A valine one step from the end of the target chain sits at the heart of this site, where three side chains of the starting nanobody close around it. The target is a nucleotidyltransferase domain-containing protein from Cyanobacteriota.

Target sequence: MPSTQPRRKLLTILTPLREYLQQEYQERLDRIILFGSHARDEATDTSDIDVLIVLEDPVNASEELRRTSQFIAQLCLDHNLLISRLFMGRSRFETENSPLLRNIRSDGIVL

Starting nanobody: QVQLQESGGGLVQPGGSLRLSCAASGFTLSSYLMSWVRQAPEKGLEWVSTIGFGAGTTYYKDSVKGRFTVSRDNAKNTLYLQMNSLKPEDAAQYYCARALYWNLGTGNPEIDLRGQGTQVTVSS

A model of the two together, with the target as the first chain:
């Protein structure tokens, strides 16, 4: 199966997400990384779209989840999909050596 | 109309330096992932460097790390590639490219816009 066809579909969803986050966070936004099954081209119809959002320190993940919740919910409804988002500070992203971050560094897709 | 225009190529001796420029029009460079890619005769496109949007985390192909520096001047909407310690294997047509995404594992960008390129020749 060509790997670009599923990614083109994802870009319809991920482009408005990227634009929203760039507007909301501006210079504080460091990176947006797609990871998990969609980054590996292994997703099913029910797979979450997993995104890591890296911000300049300090980061309160619960606050940023609340701040973005209305937009994410609407995007998910408009496209009949699930987006799972993680927020992390740049310092933690650069230094943490967990299985999750090793996987993201191995097969993540920077947006 | 969105465009990328590369310049600054030329002939240089091994060990020399060049600075490539890429002027963007029709979009804001700092809002996108931007890459330098190059193509030697009878070869495919080879990724060289990527700079992220915003504050701009930079990434380099291993063979150019420490020799090449990608940077951006937001006021001029221009991307740069400073190339030092040039080697014959660096000779290629160099392209500035806007990427839809960039794969951390493979280093391959998915390009949606590129310029016409600028030639870098390294004399032996």
């Amino acid at each position: 199966m060509p790997s670009t066809q599923p990614r083109r579909k994802l870009l319809t969803i991920l482009t408005p997400l990227r634009e929203y986050l760039q507007q909301e966070y501006q210079e504080r936004l460091d990176r947006i990384i797609l990871f998990g099954s969609h980054a590996r081209d292994e997703a099913t119809d029910t797979s979450d779209i997993d995104v890591l959002i890296v911000l300049e320190d300090p980061v309160n993940a619960s606050e940023e989840l609340r701040r973005t919740s209305q937009f994410i919910a609407q995007l998910c409804l408009d496209h009949n999909l699930l987006i799972s988002r993680l927020f992390m500070g740049r310092s933690r992203f650069e230094t943490e050596n967990s299985p999750l971050l090793r996987n993201i560094r191995s097969d993540g897709i920077v947006l | 109309q969105v465009q990328l225009q590369e310049s600054g190529g030329g002939l240089v001796q091994p060990g020399g330096s060049l600075r490539l420029s890429c002027a963007a029009s029709g979009f804001t460079l700092s809002s996108y992932l931007m890459s330098w890619v190059r193509q030697a005769p009878e070869k495919g496109l080879e990724w060289v460097s990527t700079i992220g949007f915003g504050a701009g985390t930079t990434y380099y192909k291993d063979s150019v790390k420490g020799r090449f520096t990608v940077s951006r001047d937001n006021a001029k909407n221009t991307l740069y590639l400073q190339m030092n310690s040039l080697k014959p294997e660096d000779a290629a047509q160099y392209y500035c490219a806007r990427a839809l995404y960039w794969n951390l594992g493979t280093g391959n960008p998915e390009i949606d816009l590129r310029g016409q390129g600028t030639q870098v020749t390294v004399s032996s």

That valine is the target's Val110. The nanobody's CDR3 follows the loop carrying it, CDR2 covers a strand around target Arg31, and CDR1 meets a helix bearing target Arg18 and Gln22. Numbering runs sequentially along each chain, without an antibody scheme. All structures and outcomes here are computed predictions, plausible but untested by experiment. Each mutant is built on the best design so far, called the reference.

## Tyr101 and Gly105

The mutant with phenylalanine in place of Tyr101 and lysine in place of Gly105 is expected to bind more strongly than the starting design. Phe101 keeps tyrosine's contacts with target Arg7, Leu11 and Ile109 and adds Leu111, so a ring without a hydroxyl may suit this greasy patch. Lys105, like the glycine, only grazes the target. Neither mutation is tested alone, and both enter the reference.

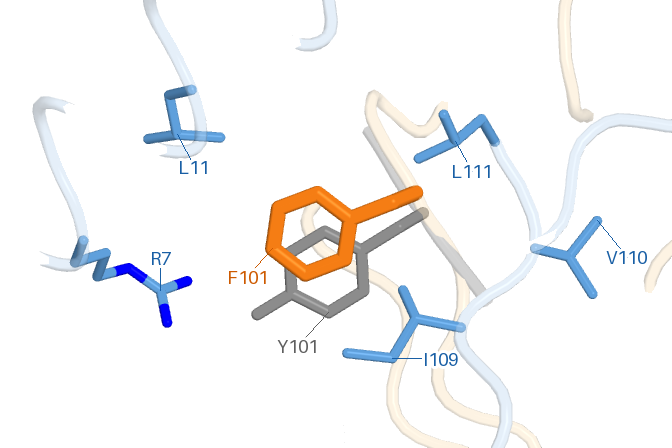
Phenylalanine in place of Tyr101 near target Arg7, Leu11, Ile109 and Leu111, with the old side chain gray, the new one orange and target residues blue. Each close-up shows one of several predicted models, with close polar atoms joined by dashes; a bond that most other predictions lack is treated as absent in the text.

## Trp102 and Thr106

With glycine in place of Trp102 and asparagine in place of Thr106, the binder is predicted to hold the target far less firmly. Gly102 retains the backbone hydrogen bond to target Val110 but has no ring to lay against it. Binder position 106 makes no lasting contact either way, which points to the missing tryptophan.

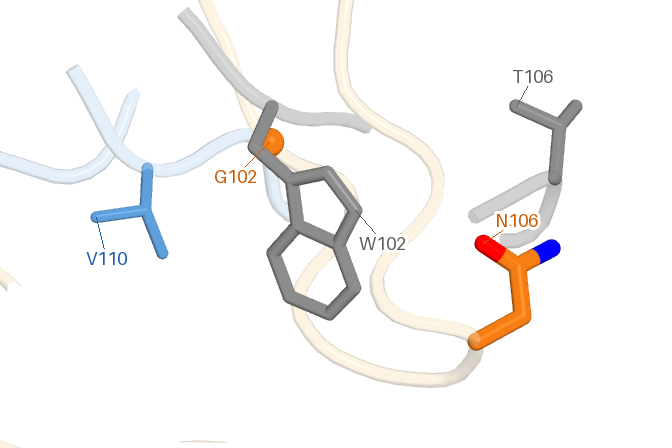
Glycine in place of Trp102 and asparagine in place of Thr106, with target Val110.

## Leu33 and Phe101

With valine in place of Leu33 and aspartate in place of Phe101, the modelled hold on the target is far weaker. In the reference, Leu33 rests against target Val110 and Leu111. The mutant cannot be placed reliably, but shortening that leucine while putting a charge into Phe101's hydrophobic patch could explain the loss.

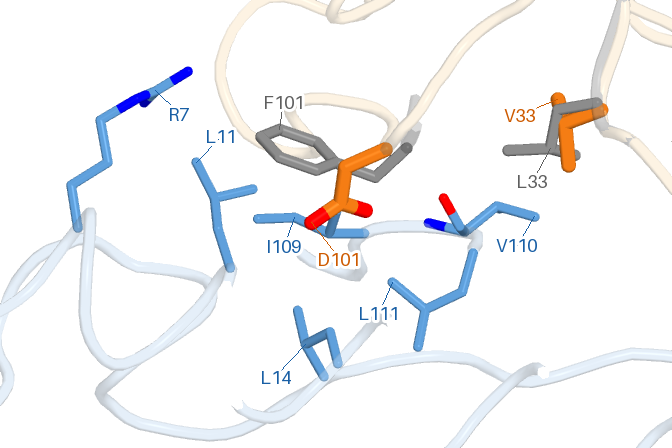
Aspartate in place of Phe101 and valine in place of Leu33, laid onto the reference pose near target Leu11, Ile109, Val110 and Leu111.

## Phe101 and Lys105

The mutant with valine in place of both Phe101 and Lys105 shows greatly reduced predicted binding. It gives up an aromatic ring and a charge at the rim of the site. No dependable bound arrangement emerges, so contacts cannot tell us which matters more.

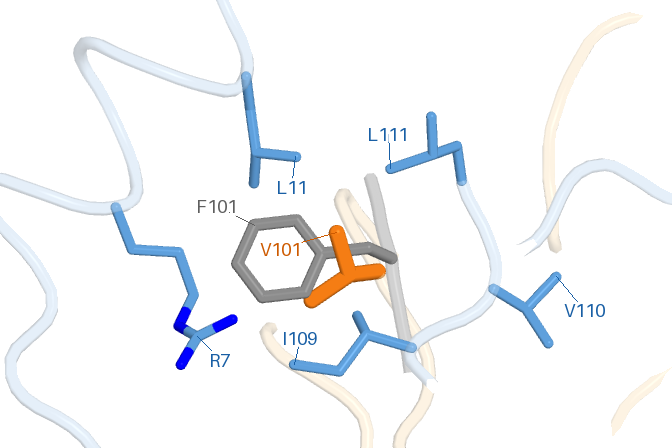
Valine in place of Phe101, with target Arg7, Leu11, Ile109 and Leu111.

## Leu33 and Phe101 again

Built into the reference, isoleucine in place of Leu33 and valine in place of Phe101 loosen computed binding. Ile33 still touches target Val110 and Leu111. Val101 reaches target Leu11, Ile109 and Leu111 but falls short of Arg7, while binder Phe53 slips off target Arg31. Valine probably fills the patch less well than a ring, though isoleucine may contribute.

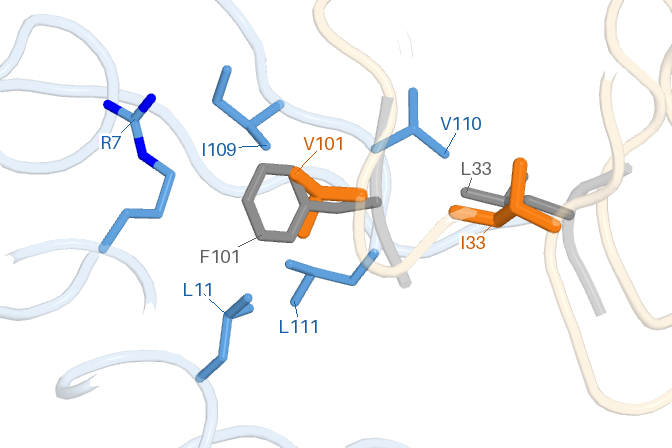
Valine in place of Phe101 and isoleucine in place of Leu33, near target Arg7, Leu11, Val110 and Leu111.

## Leu104 and Lys105

Aspartate in place of Leu104, together with leucine in place of Lys105, is predicted to be very detrimental to binding. Leu104 nestles against target Arg105, Gly108 and Val110, and its backbone bonds to that of Gly108. The mutant's position on the target is uncertain, but burying a carboxylate there would plausibly be costly.

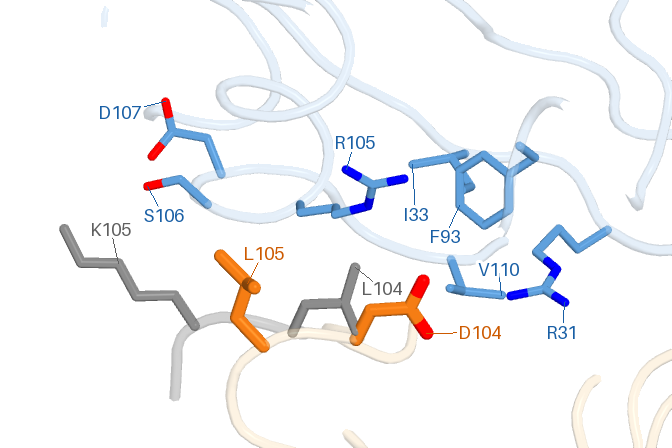
Aspartate in place of Leu104 and leucine in place of Lys105, near target Arg105, Ser106, Asp107 and Val110.

## Ser31

The mutant with threonine in place of Ser31 is expected to bind on par with the reference. Both residues make a backbone hydrogen bond to target Gln22, and the extra methyl group finds no new partner. Serine stays.

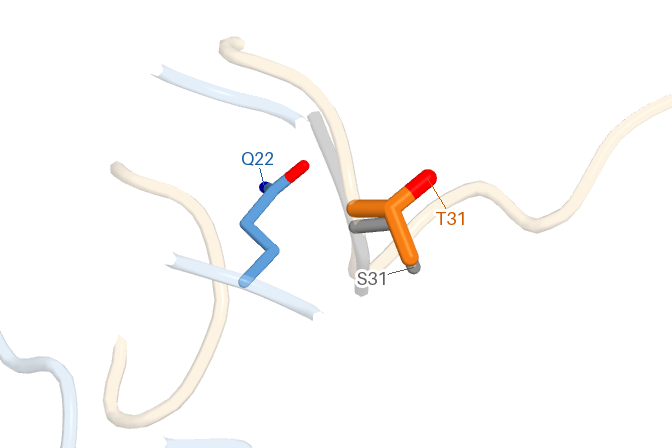
Threonine in place of Ser31, beside target Gln22.

## Tyr32 and Glu110

With glutamate in place of Tyr32 and proline in place of Glu110, the modelled binder holds on far less firmly. Glu32 forms a salt bridge with target Arg18, which tyrosine only brushes. Pro110 gives up a salt bridge with target Arg7, and binder Phe101 loses target Leu111. Proline may distort CDR3, or the tyrosine may support the binding loops; either way, the new charge pair does not compensate.

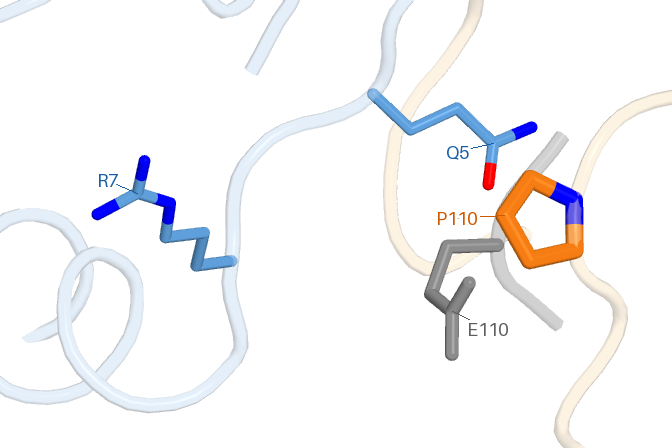
Proline in place of Glu110, with target Gln5 and Arg7.

## Thr57

With valine in place of Thr57, the binder's predicted hold is stronger. Swapping a hydroxyl for a methyl sacrifices a hydrogen bond to target Arg31 but keeps the packing against it. Nearby, binder Phe53 trades target Arg31 for Arg18 and Gln22, and binder Gly54 gains a backbone bond with target Asp30. The benefit may come from CDR2 settling differently. Val57 joins the reference.

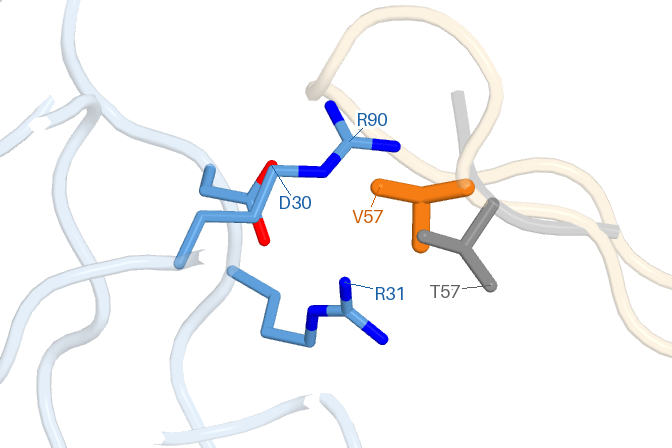
Valine in place of Thr57, near target Asp30, Arg31 and Arg90.

## Ser31 and Leu104

The mutant with glycine in place of Ser31 and isoleucine in place of Leu104 shows improved computed binding. Gly31 keeps the backbone bond to target Gln22. Ile104 preserves leucine's contacts and adds target Ser106, suggesting that its branching fits the loop more closely. Binder Phe53 also returns to target Arg31, leaving Gln22 and Leu111. The credit cannot be divided, and both mutations carry forward.

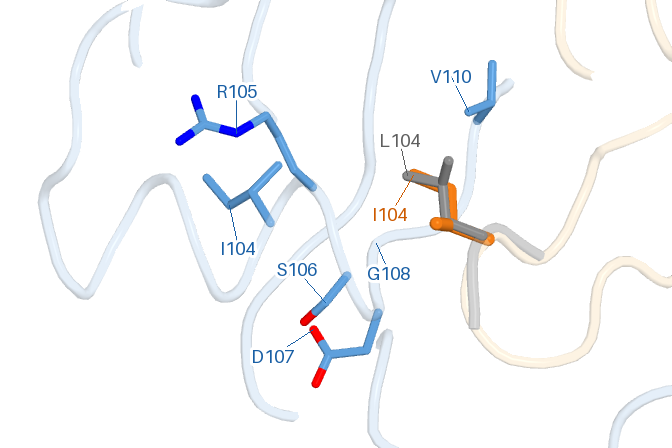
Isoleucine in place of Leu104, against target Arg105, Ser106, Gly108 and Val110.

## Leu100 and Lys105

Added to the reference, tryptophan in place of Leu100 and threonine in place of Lys105 sharply loosen predicted binding. By now Lys105 lies against target Asp107 and shares a backbone bond with target Ser106. Threonine still bonds to Ser106 but loses Asp107. Trp100 presses on target Leu11, where leucine hardly meets the surface. Its bulk, or the loss of a positive charge beside the aspartate, could be responsible.

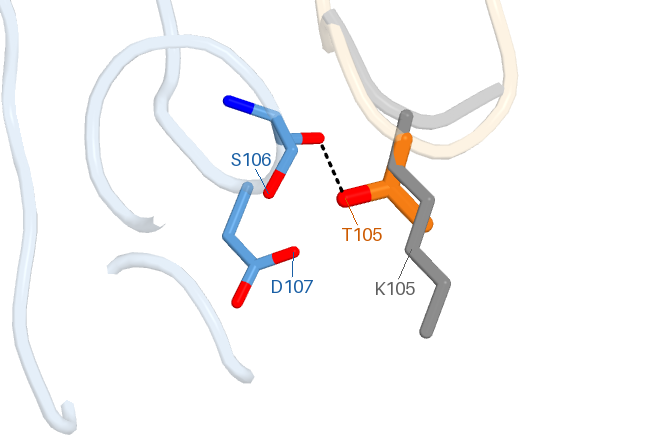
Threonine in place of Lys105, beside target Ser106 and Asp107.

## Glu110

Threonine in place of Glu110 is predicted to be neutral for binding and is not kept. The glutamate's salt bridge, now with target Arg8, disappears, while binder Phe101 picks up target Leu14. The bridge seems dispensable, so its loss alone is unlikely to explain the earlier proline mutant.

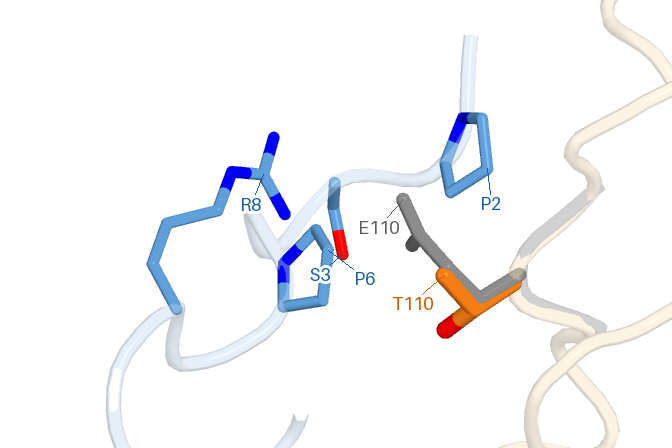
Threonine in place of Glu110, near target Pro6 and Arg8.

## Gly54

The mutant with lysine in place of Gly54 is expected to match the reference. Where glycine only skims the surface, lysine touches target Asp30, bonds to the backbone of target Glu27 and forms a salt bridge with target Glu56. The cost of taking a flexible, charged side chain out of water may cancel these gains. Glycine stays.

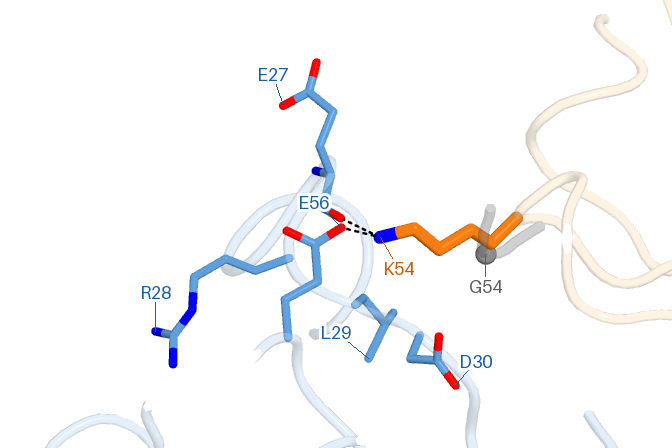
Lysine in place of Gly54, among target Glu27, Asp30 and Glu56.

## Gly31 and Lys105

With asparagine in place of Gly31 and arginine in place of Lys105, the binder is modelled to hold just as firmly. Asn31 maintains the backbone bond to target Gln22, and Arg105 reproduces lysine's charge and its contacts with target Ser106 and Asp107. The reference stands.

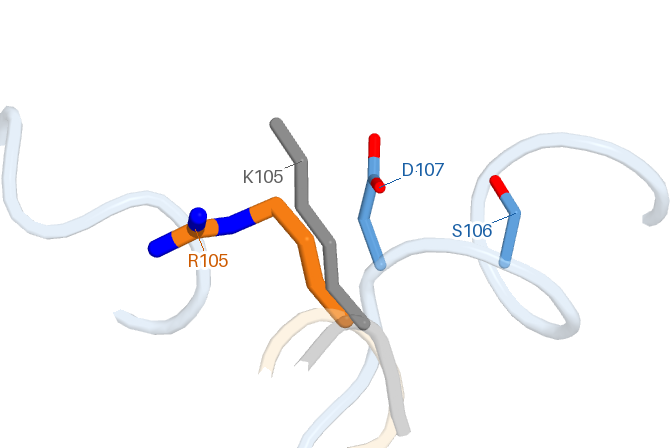
Arginine in place of Lys105, beside target Ser106 and Asp107.

## Leu100

With valine in place of Leu100, the computed hold is essentially unchanged. Val100 and its neighbor Phe101 both gain target Leu14, but Phe101 leaves target Leu111 and binder Lys105 loses its backbone bond with target Ser106. The shifts appear to balance, and leucine remains.

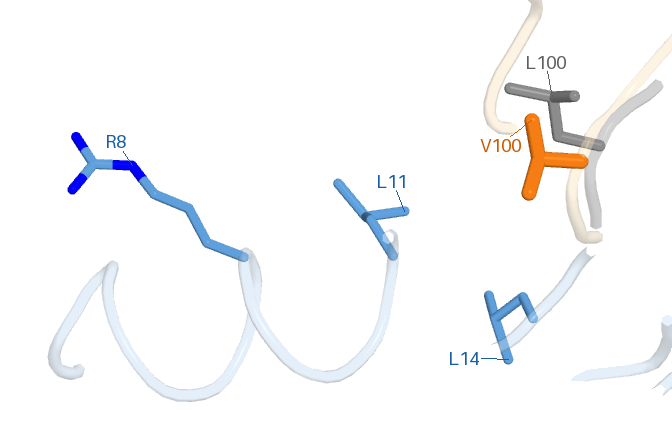
Valine in place of Leu100, near target Arg8, Leu11 and Leu14.

## Gly31 and Phe53

The mutant with asparagine in place of Gly31 and valine in place of Phe53 shows about the same predicted binding. Phe53 covers target Leu29, Arg31 and Ile32, whereas valine touches Arg18 and Leu29. Asn31's backbone bond moves from target Gln22 to Arg18. New backbone bonds from binder Gly54, Ala55 and Leu100 may offset the missing ring. Neither mutation is kept.

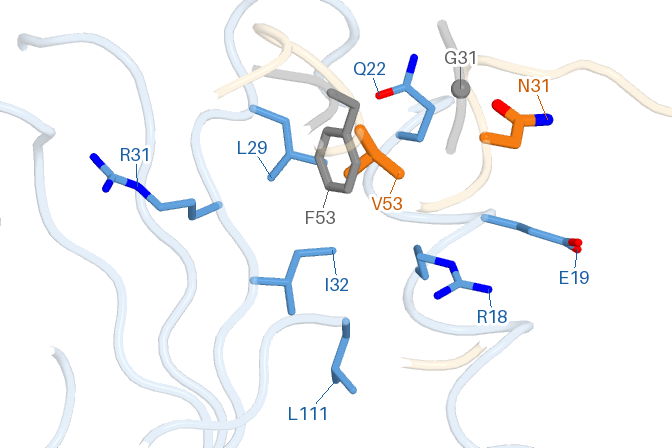
Valine in place of Phe53 and asparagine in place of Gly31, near target Arg18, Gln22, Leu29, Arg31 and Ile32.

## What this target wants

The best design carries Gly31, Val57, Phe101, Ile104 and Lys105, and is predicted to bind far better than the starting nanobody.

Final sequence: QVQLQESGGGLVQPGGSLRLSCAASGFTLSGYLMSWVRQAPEKGLEWVSTIGFGAGVTYYKDSVKGRFTVSRDNAKNTLYLQMNSLKPEDAAQYYCARALFWNIKTGNPEIDLRGQGTQVTVSS

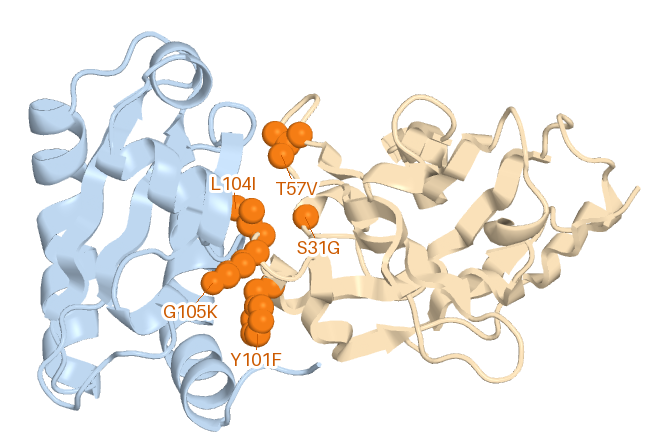
The whole final complex, with the target pale blue, the binder pale orange and side chains that differ from the start as orange spheres.

The predictions favor a hydrophobic grip on the target's terminal loop, secured by backbone hydrogen bonds from CDR3. On the binder, that means phenylalanine at 101 against target Leu11, Ile109 and Leu111, with leucine at 33, tryptophan at 102 and isoleucine at 104 surrounding target Val110. Lysine or arginine suits binder position 105, beside target Asp107. In CDR2, valine is preferred to threonine at 57, alongside Tyr59, which hydrogen-bonds to target Arg31.

Binder positions 31, 53, 54, 100 and 110 tolerate some change, and extra salt bridges at the rim bring no evident gain. The warnings all come from paired mutations, but the predictions argue against aspartate at 101 or 104, small residues at 101 or 102, Glu32 combined with Pro110, and Trp100 combined with Thr105.